# Minibinder variants against ribonuclease H

The target is ribonuclease H from Gammaproteobacteria.

Target sequence: MSYSIYVDGAAPNNQHGCTRGGIGLVVMDEDNEIVHEESFTINRKTDNAELELLALIETLEYAEDEDVIYSDSDYCVKGFNIWMDDWKDRGWRRTDKKPVKNRQLWQQVDELSSRKYVEVFKVKAHSGIEGNERADLLAVEAATE

Starting binder sequence: GVEEQREELKEYLRKFKEEGVKEYREEVAKAPGNADSIRSRYKSEWDDMMDAMDPMAEKKYPDLSAEILEEELENAAEENKEEMEN

Backbone model:
Amino acid sequence: MSYSIYVDGAAPNNQHGCTRGGIGLVVMDEDNEIVHEESFTINRKTDNAELELLALIETLEYAEDEDVIYSDSDYCVKGFNIWMDDWKDRGWRRTDKKPVKNRQLWQQVDELSSRKYVEVFKVKAHSGIEGNERADLLAVEAATE
Amino acid sequence: GVEEQREELKEYLRKFKEEGVKEYREEVAKAPGNADSIRSRYKSEWDDMMDAMDPMAEKKYPDLSAEILEEELENAAEENKEEMEN
Repeated sequence: MSYSIYVDGAAPNNQHGCTRGGIGLVVMDEDNEIVHEESFTINRKTDNAELELLALIETLEYAEDEDVIYSDSDYCVKGFNIWMDDWKDRGWRRTDKKPVKNRQLWQQVDELSSRKYVEVFKVKAHSGIEGNERADLLAVEAATE
Repeated sequence: GVEEQREELKEYLRKFKEEGVKEYREEVAKAPGNADSIRSRYKSEWDDMMDAMDPMAEKKYPDLSAEILEEELENAAEENKEEMEN
């Protein structure tokens, strides 16, 4: 049995820089029933990209072989499926030789994904997809409460 | 050559922009009261994606100098932000 795992990161109220973010993780079975939820508060300066990536890391730690992960972050989905191979080939550096942004977190993603077979797909935010909307709610509540 | 690969990069970035702007507009349409926060999130994500794409673009378009690559990525990022303002 494989599970669908929805993940989201949120940084509401970030007009002056984000100092509190949230992460939501929602696990659904093949009957589209929620069987597990988690949320995490990040109490430090952060941004949307870092939060989505931390959410992906938490999900990869939870996931087992054949599980499918859904994220509404193009950054995470394309990073996982496309860009990470190129980053690894170049020693995790840009053309100007600076480190790829969030290098240490992406290296964690690489390590976790090397130990299991999981797929990561794009889901559209706020499109009526129950797992994504629940993960968003959990992330927002964690960031504000 | 350089001219051919520069045009290929521009076309790739244009299609990438069209997909992102479409998604942004669809999200705003579903939650118009959140338009400012949605726009801020998409602008920030767009910058991060252009930054992340740099090594892939260098590999895919090897005839382009790093200067040309950075210029085209910066131009695409600015064009997207302007489109989201309109």

All structures and binding outcomes here are computed predictions, not measurements.

## Helices 1 and 2 at the target surface

Step 1 makes p.Lys30Arg in binder helix 1, and predicted affinity falls sharply. Lys30 hydrogen-bonds to target Ser127, whereas the variant cannot be placed reliably on the target. Arginine keeps the charge with a broader tip, but no new contacts are available to explain the loss.

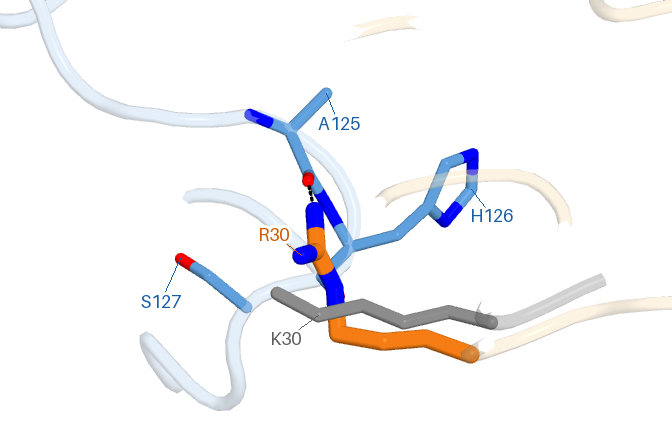
Binder p.Lys30Arg, with the old side chain gray, the new one orange, and target Ala125, His126 and Ser127 blue. The close-ups each come from a single predicted structure, whose polar contacts are dashed; the text follows the consensus of the predictions, so the two can differ.

Step 2 pairs p.Glu23Asp in helix 1 with p.Asp51Glu in helix 2 and ranks far worse than the parent sequence. Binder Glu23 and Asp51 form salt bridges with target Lys122 and Arg94, respectively. The variant yields no dependable complex. Both charges survive, so side-chain length may matter at either site.

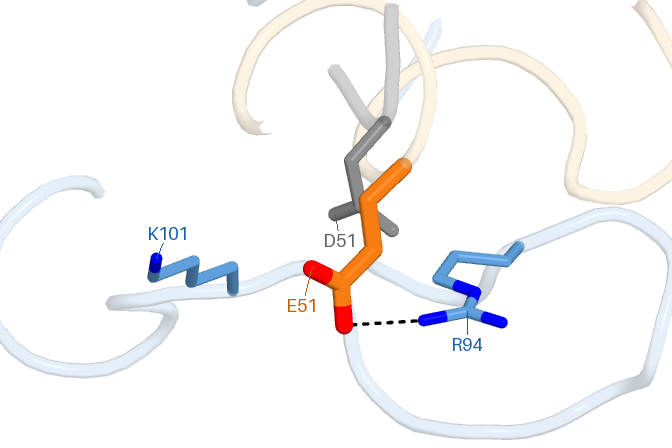
Binder p.Asp51Glu beside target Arg94 and Lys101.

In step 3, p.Arg41Tyr in helix 2 underperforms badly in silico. Arg41 rests against target Asn48, and with tyrosine the binding mode becomes uncertain. A rigid ring may be a poor substitute for a flexible, positively charged chain.

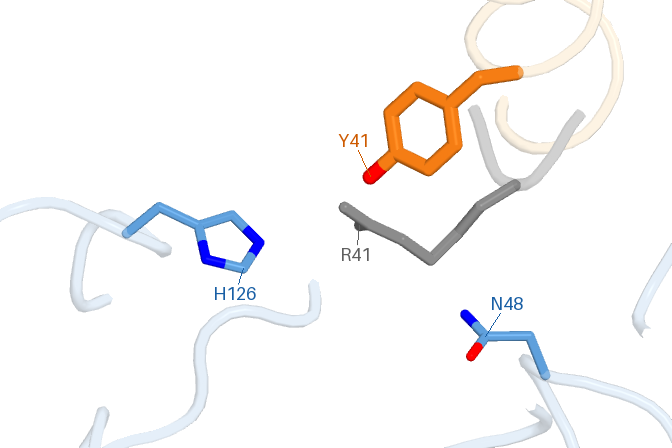
Binder p.Arg41Tyr with target Asn48 and His126.

Step 4 combines p.Glu26His in helix 1 with p.Glu45Asp in helix 2, giving a much poorer predicted binder. In the parent sequence, Glu26 pairs with target Lys124, and Glu45 hydrogen-bonds to the backbone of target Asp74 and Tyr75. No convincing arrangement emerges for the variant. Histidine removes a negative charge and aspartate shortens the reach, so either could be responsible.

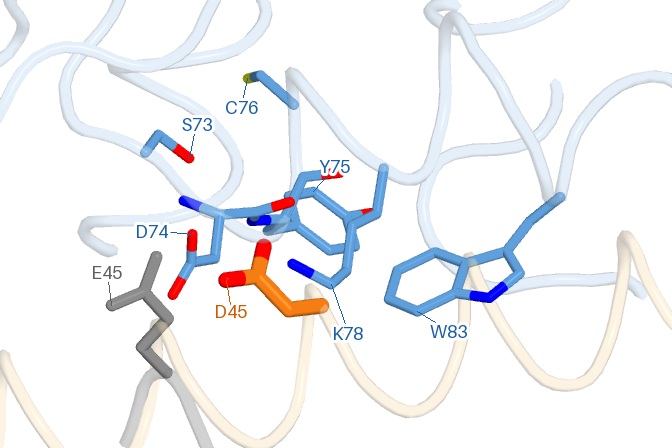
Binder p.Glu45Asp, overlaid on the parent pose, near target Ser73, Asp74 and Tyr75.

Step 5, p.Phe16Gln in helix 1, leaves predicted affinity about the same. Packing against target Lys78 gives way to a hydrogen bond with it, and binder Met49 also comes to touch that lysine. The exchange appears even, and the parent sequence stays.

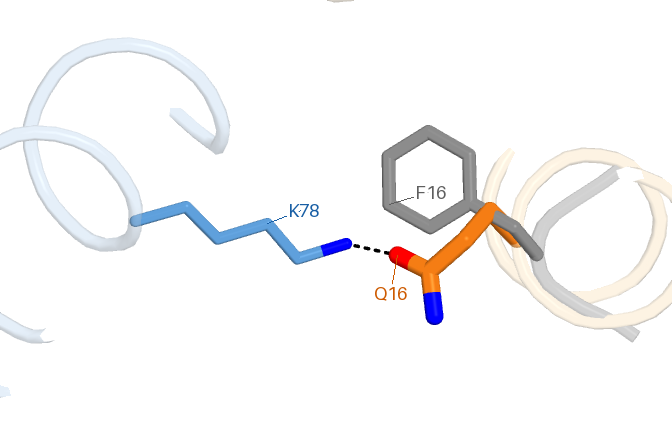
Binder p.Phe16Gln next to target Lys78.

Step 6 joins p.Lys30Arg in helix 1 with p.Asp48Ser in helix 2, and predicted affinity rises sharply. Arg30 trades lysine's hydrogen bond to target Ser127 for bonding to the backbone of Ala125 and His126, while lying against His126 and Ser127. Binder Ser48 replaces a salt bridge to target Lys101 with a hydrogen bond, keeping contact with target Tyr75 but not Ala49. Elsewhere, binder Ser44 gains a hydrogen bond to the target Asn48 backbone, and binder Glu26 loses its salt bridge.

Because p.Lys30Arg alone fares badly, serine makes the difference in this background, although it is never tested by itself. A smaller, neutral side chain may let the helices settle where arginine can reach the target backbone. Both changes enter the parent sequence.

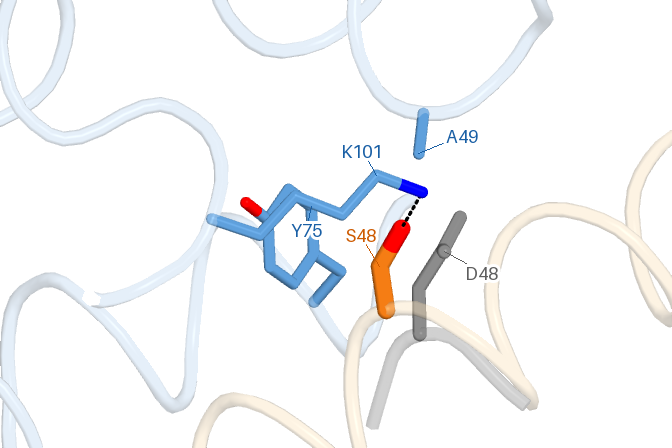
Binder p.Asp48Ser among target Ala49, Tyr75 and Lys101.

## Charged side chains and their neighbours

Step 7 introduces p.Glu45Asp in helix 2 and p.Glu70Asp in helix 3, and the pair ranks far worse. In the parent sequence, Glu45 hydrogen-bonds to target Ser73 and the Asp74 backbone, while binder Glu70 bonds to target Thr95. The variant has no trustworthy placement. Shortening Glu45 is shared with step 4, suggesting that its reach matters, but neither step isolates it.

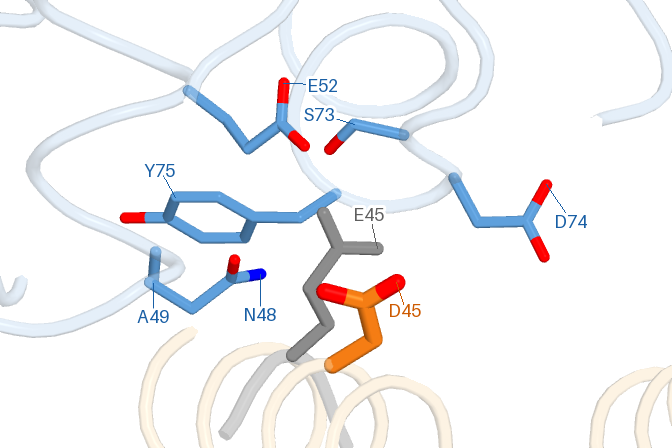
Binder p.Glu45Asp with target Ala49, Ser73, Asp74 and Tyr75.

With p.Glu27Ser in helix 1 and p.Ala52Ser in helix 2, step 8 heavily underperforms in silico. Binder Glu27 lies against target Ala125 and His126, and binder Ala52 against target Trp83 and Trp87. The variant's position is unresolved. Serine may be too short at the first site or too polar beside the aromatic rings at the second.

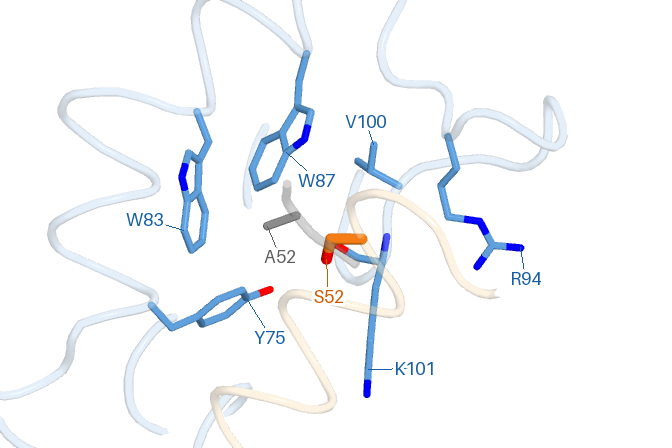
Binder p.Ala52Ser near target Tyr75, Trp83 and Trp87.

Step 9 makes p.Asp51Asn in helix 2, and predicted affinity falls steeply. The salt bridge to target Arg94 becomes a hydrogen bond, and the bond to the target Lys101 backbone disappears, though packing there remains. Binder Ala52 also loses its contact with target Trp83 and its backbone hydrogen bond to Trp87. Asparagine is nearly the size of aspartate, so the carboxylate appears to be what counts.

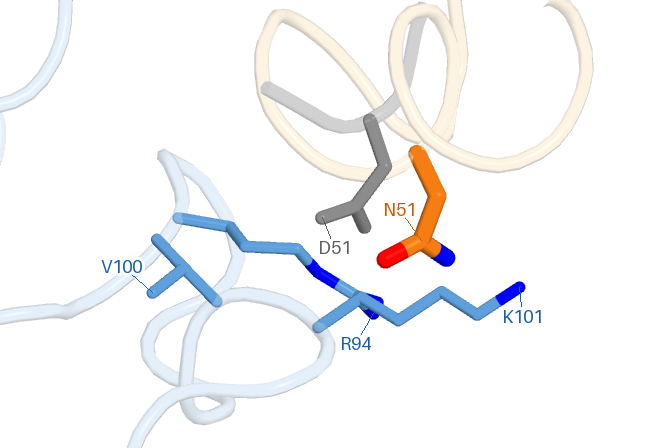
Binder p.Asp51Asn beside target Arg94, Val100 and Lys101.

A much poorer predicted binder comes from step 10, p.Arg41Leu in helix 2. Leucine still touches target Asn48, but binder Ser44 lets go of that residue and binder Glu45 leaves target Ala49. Binder Glu26 regains its salt bridge to target Lys124. Together with the tyrosine result, this suggests that the site favors arginine's length or charge over hydrophobic bulk.

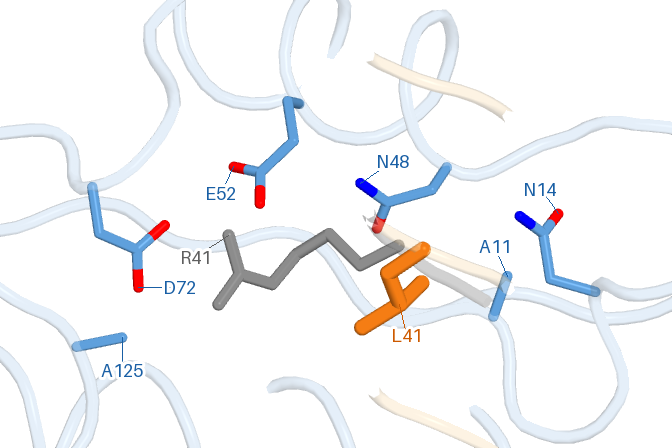
Binder p.Arg41Leu with target Asn48, Glu52 and Asp72.

Step 11 places p.Glu27Leu and p.Arg30Leu in helix 1 and ranks far worse. Both original side chains meet the target loop around His126, and without them no reliable complex is predicted. Leucine's side chain cannot reproduce arginine's hydrogen bonding to that backbone, though losing Glu27 may also contribute.

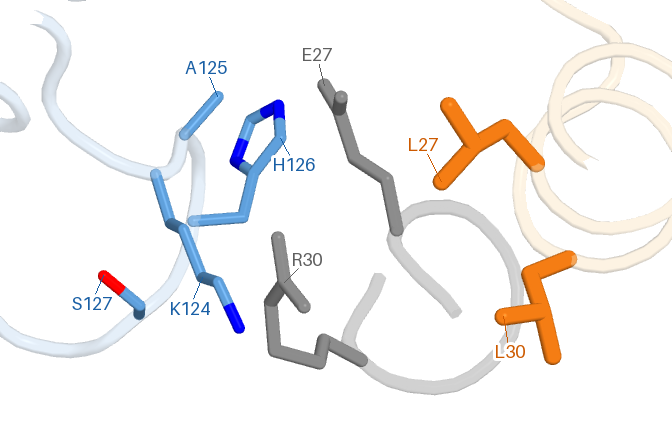
Binder p.Glu27Leu and p.Arg30Leu, overlaid on the parent pose, along target Lys124 to Ser127.

In step 12, p.Asp51Gln in helix 2 underperforms in silico. Glutamine stays against target Lys101 but loses both the bond to its backbone and the salt bridge to target Arg94. The penalty is smaller than with asparagine, yet it again points to a need for negative charge.

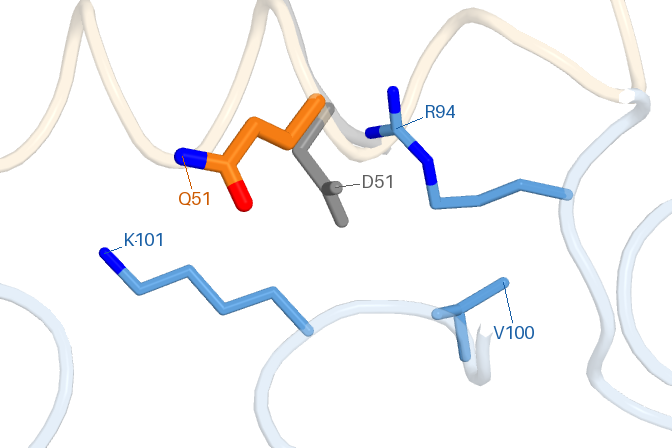
Binder p.Asp51Gln near target Arg94, Val100 and Lys101.

## Helix 3 and the interface margins

Step 13, p.Met84Ile in helix 3, outperforms the parent sequence in silico. Neither side chain makes lasting contact with the target, and binder Phe16 loses its packing against target Trp83. The contacts do not explain the gain. The change is carried forward.

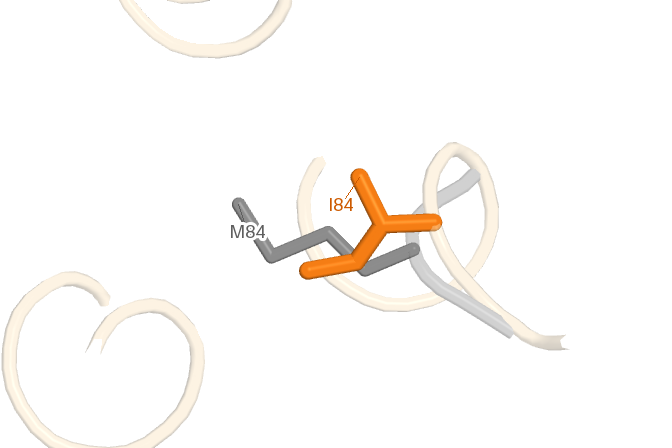
Binder p.Met84Ile, with no target residue close enough to draw.

Step 14 combines p.Ser40Lys and p.Lys43Leu in helix 2, and predicted affinity falls a long way. Ser40 only grazes target Asn14 and Asn48, and binder Lys43 has no regular partner on the target. The variant cannot be positioned with confidence. The new lysine may crowd the interface, or leucine may alter the binder's own packing.

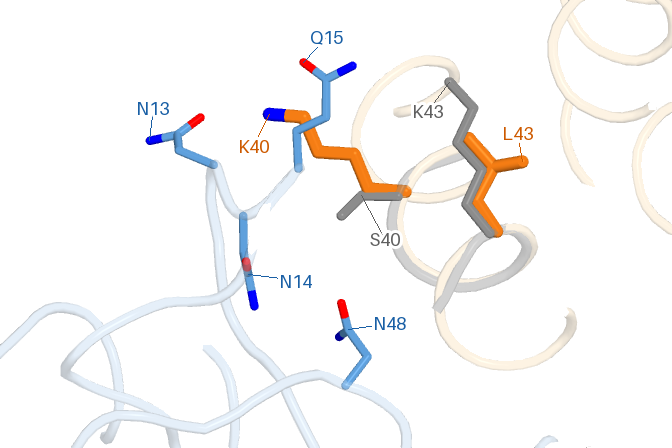
Binder p.Ser40Lys and p.Lys43Leu with target Asn13, Asn14, Gln15 and Asn48.

Step 15 makes p.Glu58Ala in helix 2, which ranks far worse. Glutamate forms a salt bridge with target Arg90 and leans on Thr95, while alanine keeps neither contact. Binder Asp54 also loses part of its hold on target Thr95, and binder Ala52 its backbone bond to target Trp87. The long acidic side chain probably steadies this whole stretch.

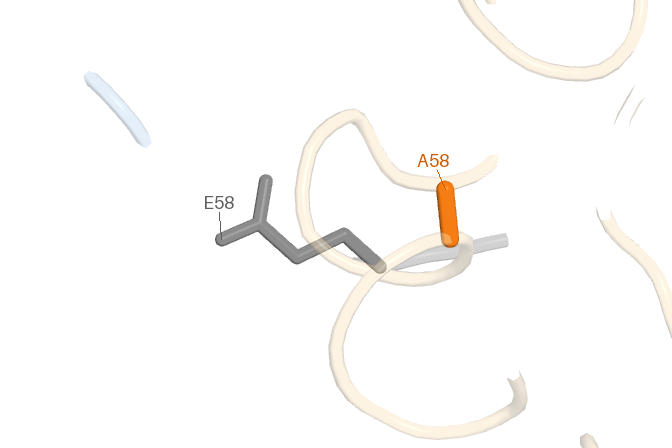
Binder p.Glu58Ala, with the old binder overlaid on the new pose and no target residue near enough to draw.

Step 16 brings together p.Arg30Ser in helix 1 and p.Met56Asn in helix 2, producing a far poorer predicted binder. Arg30 bonds to the backbone of target Ala125 and His126, and binder Met56 sits against target Asp86. The variant lacks a credible binding mode. Both replacements are shorter, and either may fail to span the gap.

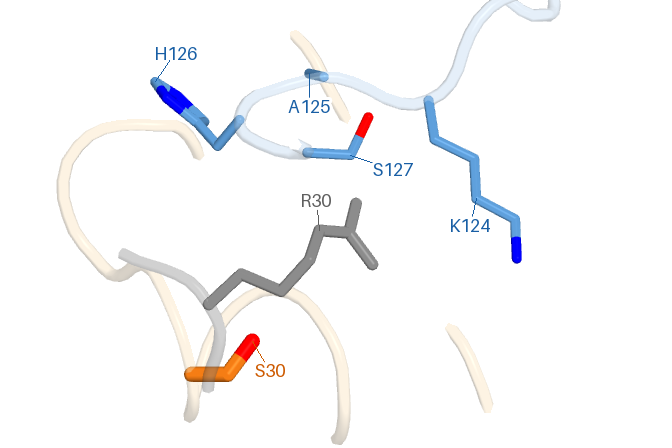
Binder p.Arg30Ser, overlaid on the parent pose, beside target Ala125, His126 and Ser127.

In step 17, p.Asn80Met in helix 3 ranks about level with the parent sequence. Neither residue engages the target consistently, which may be why a polar-to-hydrophobic swap is tolerated. The change is not kept.

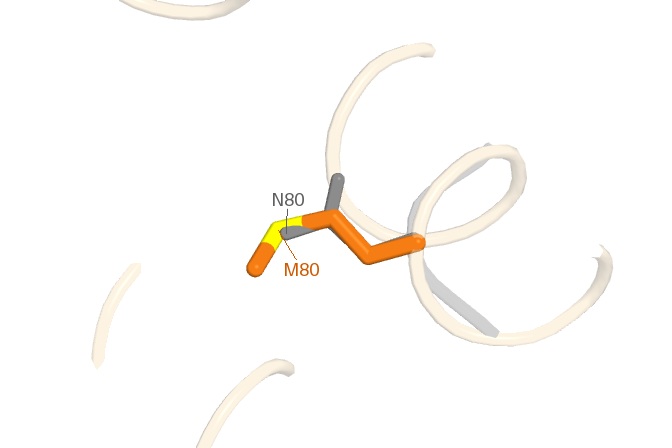
Binder p.Asn80Met, with no target residue within drawing range.

## The whole interface

The best design comes from step 13. It carries p.Lys30Arg, p.Asp48Ser and p.Met84Ile, ranks far better than the start, and has a confidently predicted interface.

Final binder sequence: GVEEQREELKEYLRKFKEEGVKEYREEVARAPGNADSIRSRYKSEWDSMMDAMDPMAEKKYPDLSAEILEEELENAAEENKEEIEN

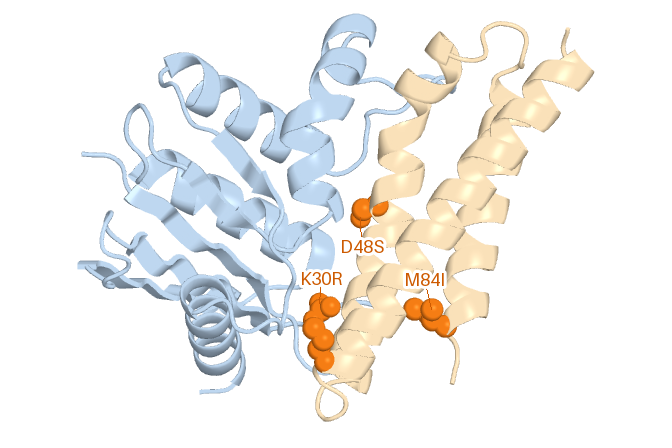
The final complex, with the target pale blue, the binder pale orange, and the side chains that differ from the start as orange spheres.

The predictions favor a binder whose helix 2 carries most of the interface. Its nonpolar Met49, Ala52, Met53 and Pro55 cover the target's aromatic patch of Tyr75, Trp83 and Trp87. Beside that patch, the best-supported preferences are for acids: binder Asp51 facing target Arg94, and binder Glu58 facing target Arg90. Binder Asp54 adds hydrogen bonding to target Thr95, and binder Lys59 pairs with target Asp86 and Asp89.

Earlier in the binder, the favored residues are arginine at 41, probably the longer acid at 45, and a small polar serine at 48 combined with arginine at 30, which reaches the backbone of the target's His126 loop. Isoleucine is preferred at binder position 84 for reasons the interface does not reveal, while positions 16 and 80 tolerate the replacements tried.

The predictions argue against neutral amides at binder position 51, alanine at 58, tyrosine or leucine at 41, and arginine at 30 while Asp48 remains. Shortening Glu23, Glu27, Arg30, Glu45 or Met56, or making Ala52 polar, also looks risky, although that evidence comes only from paired changes.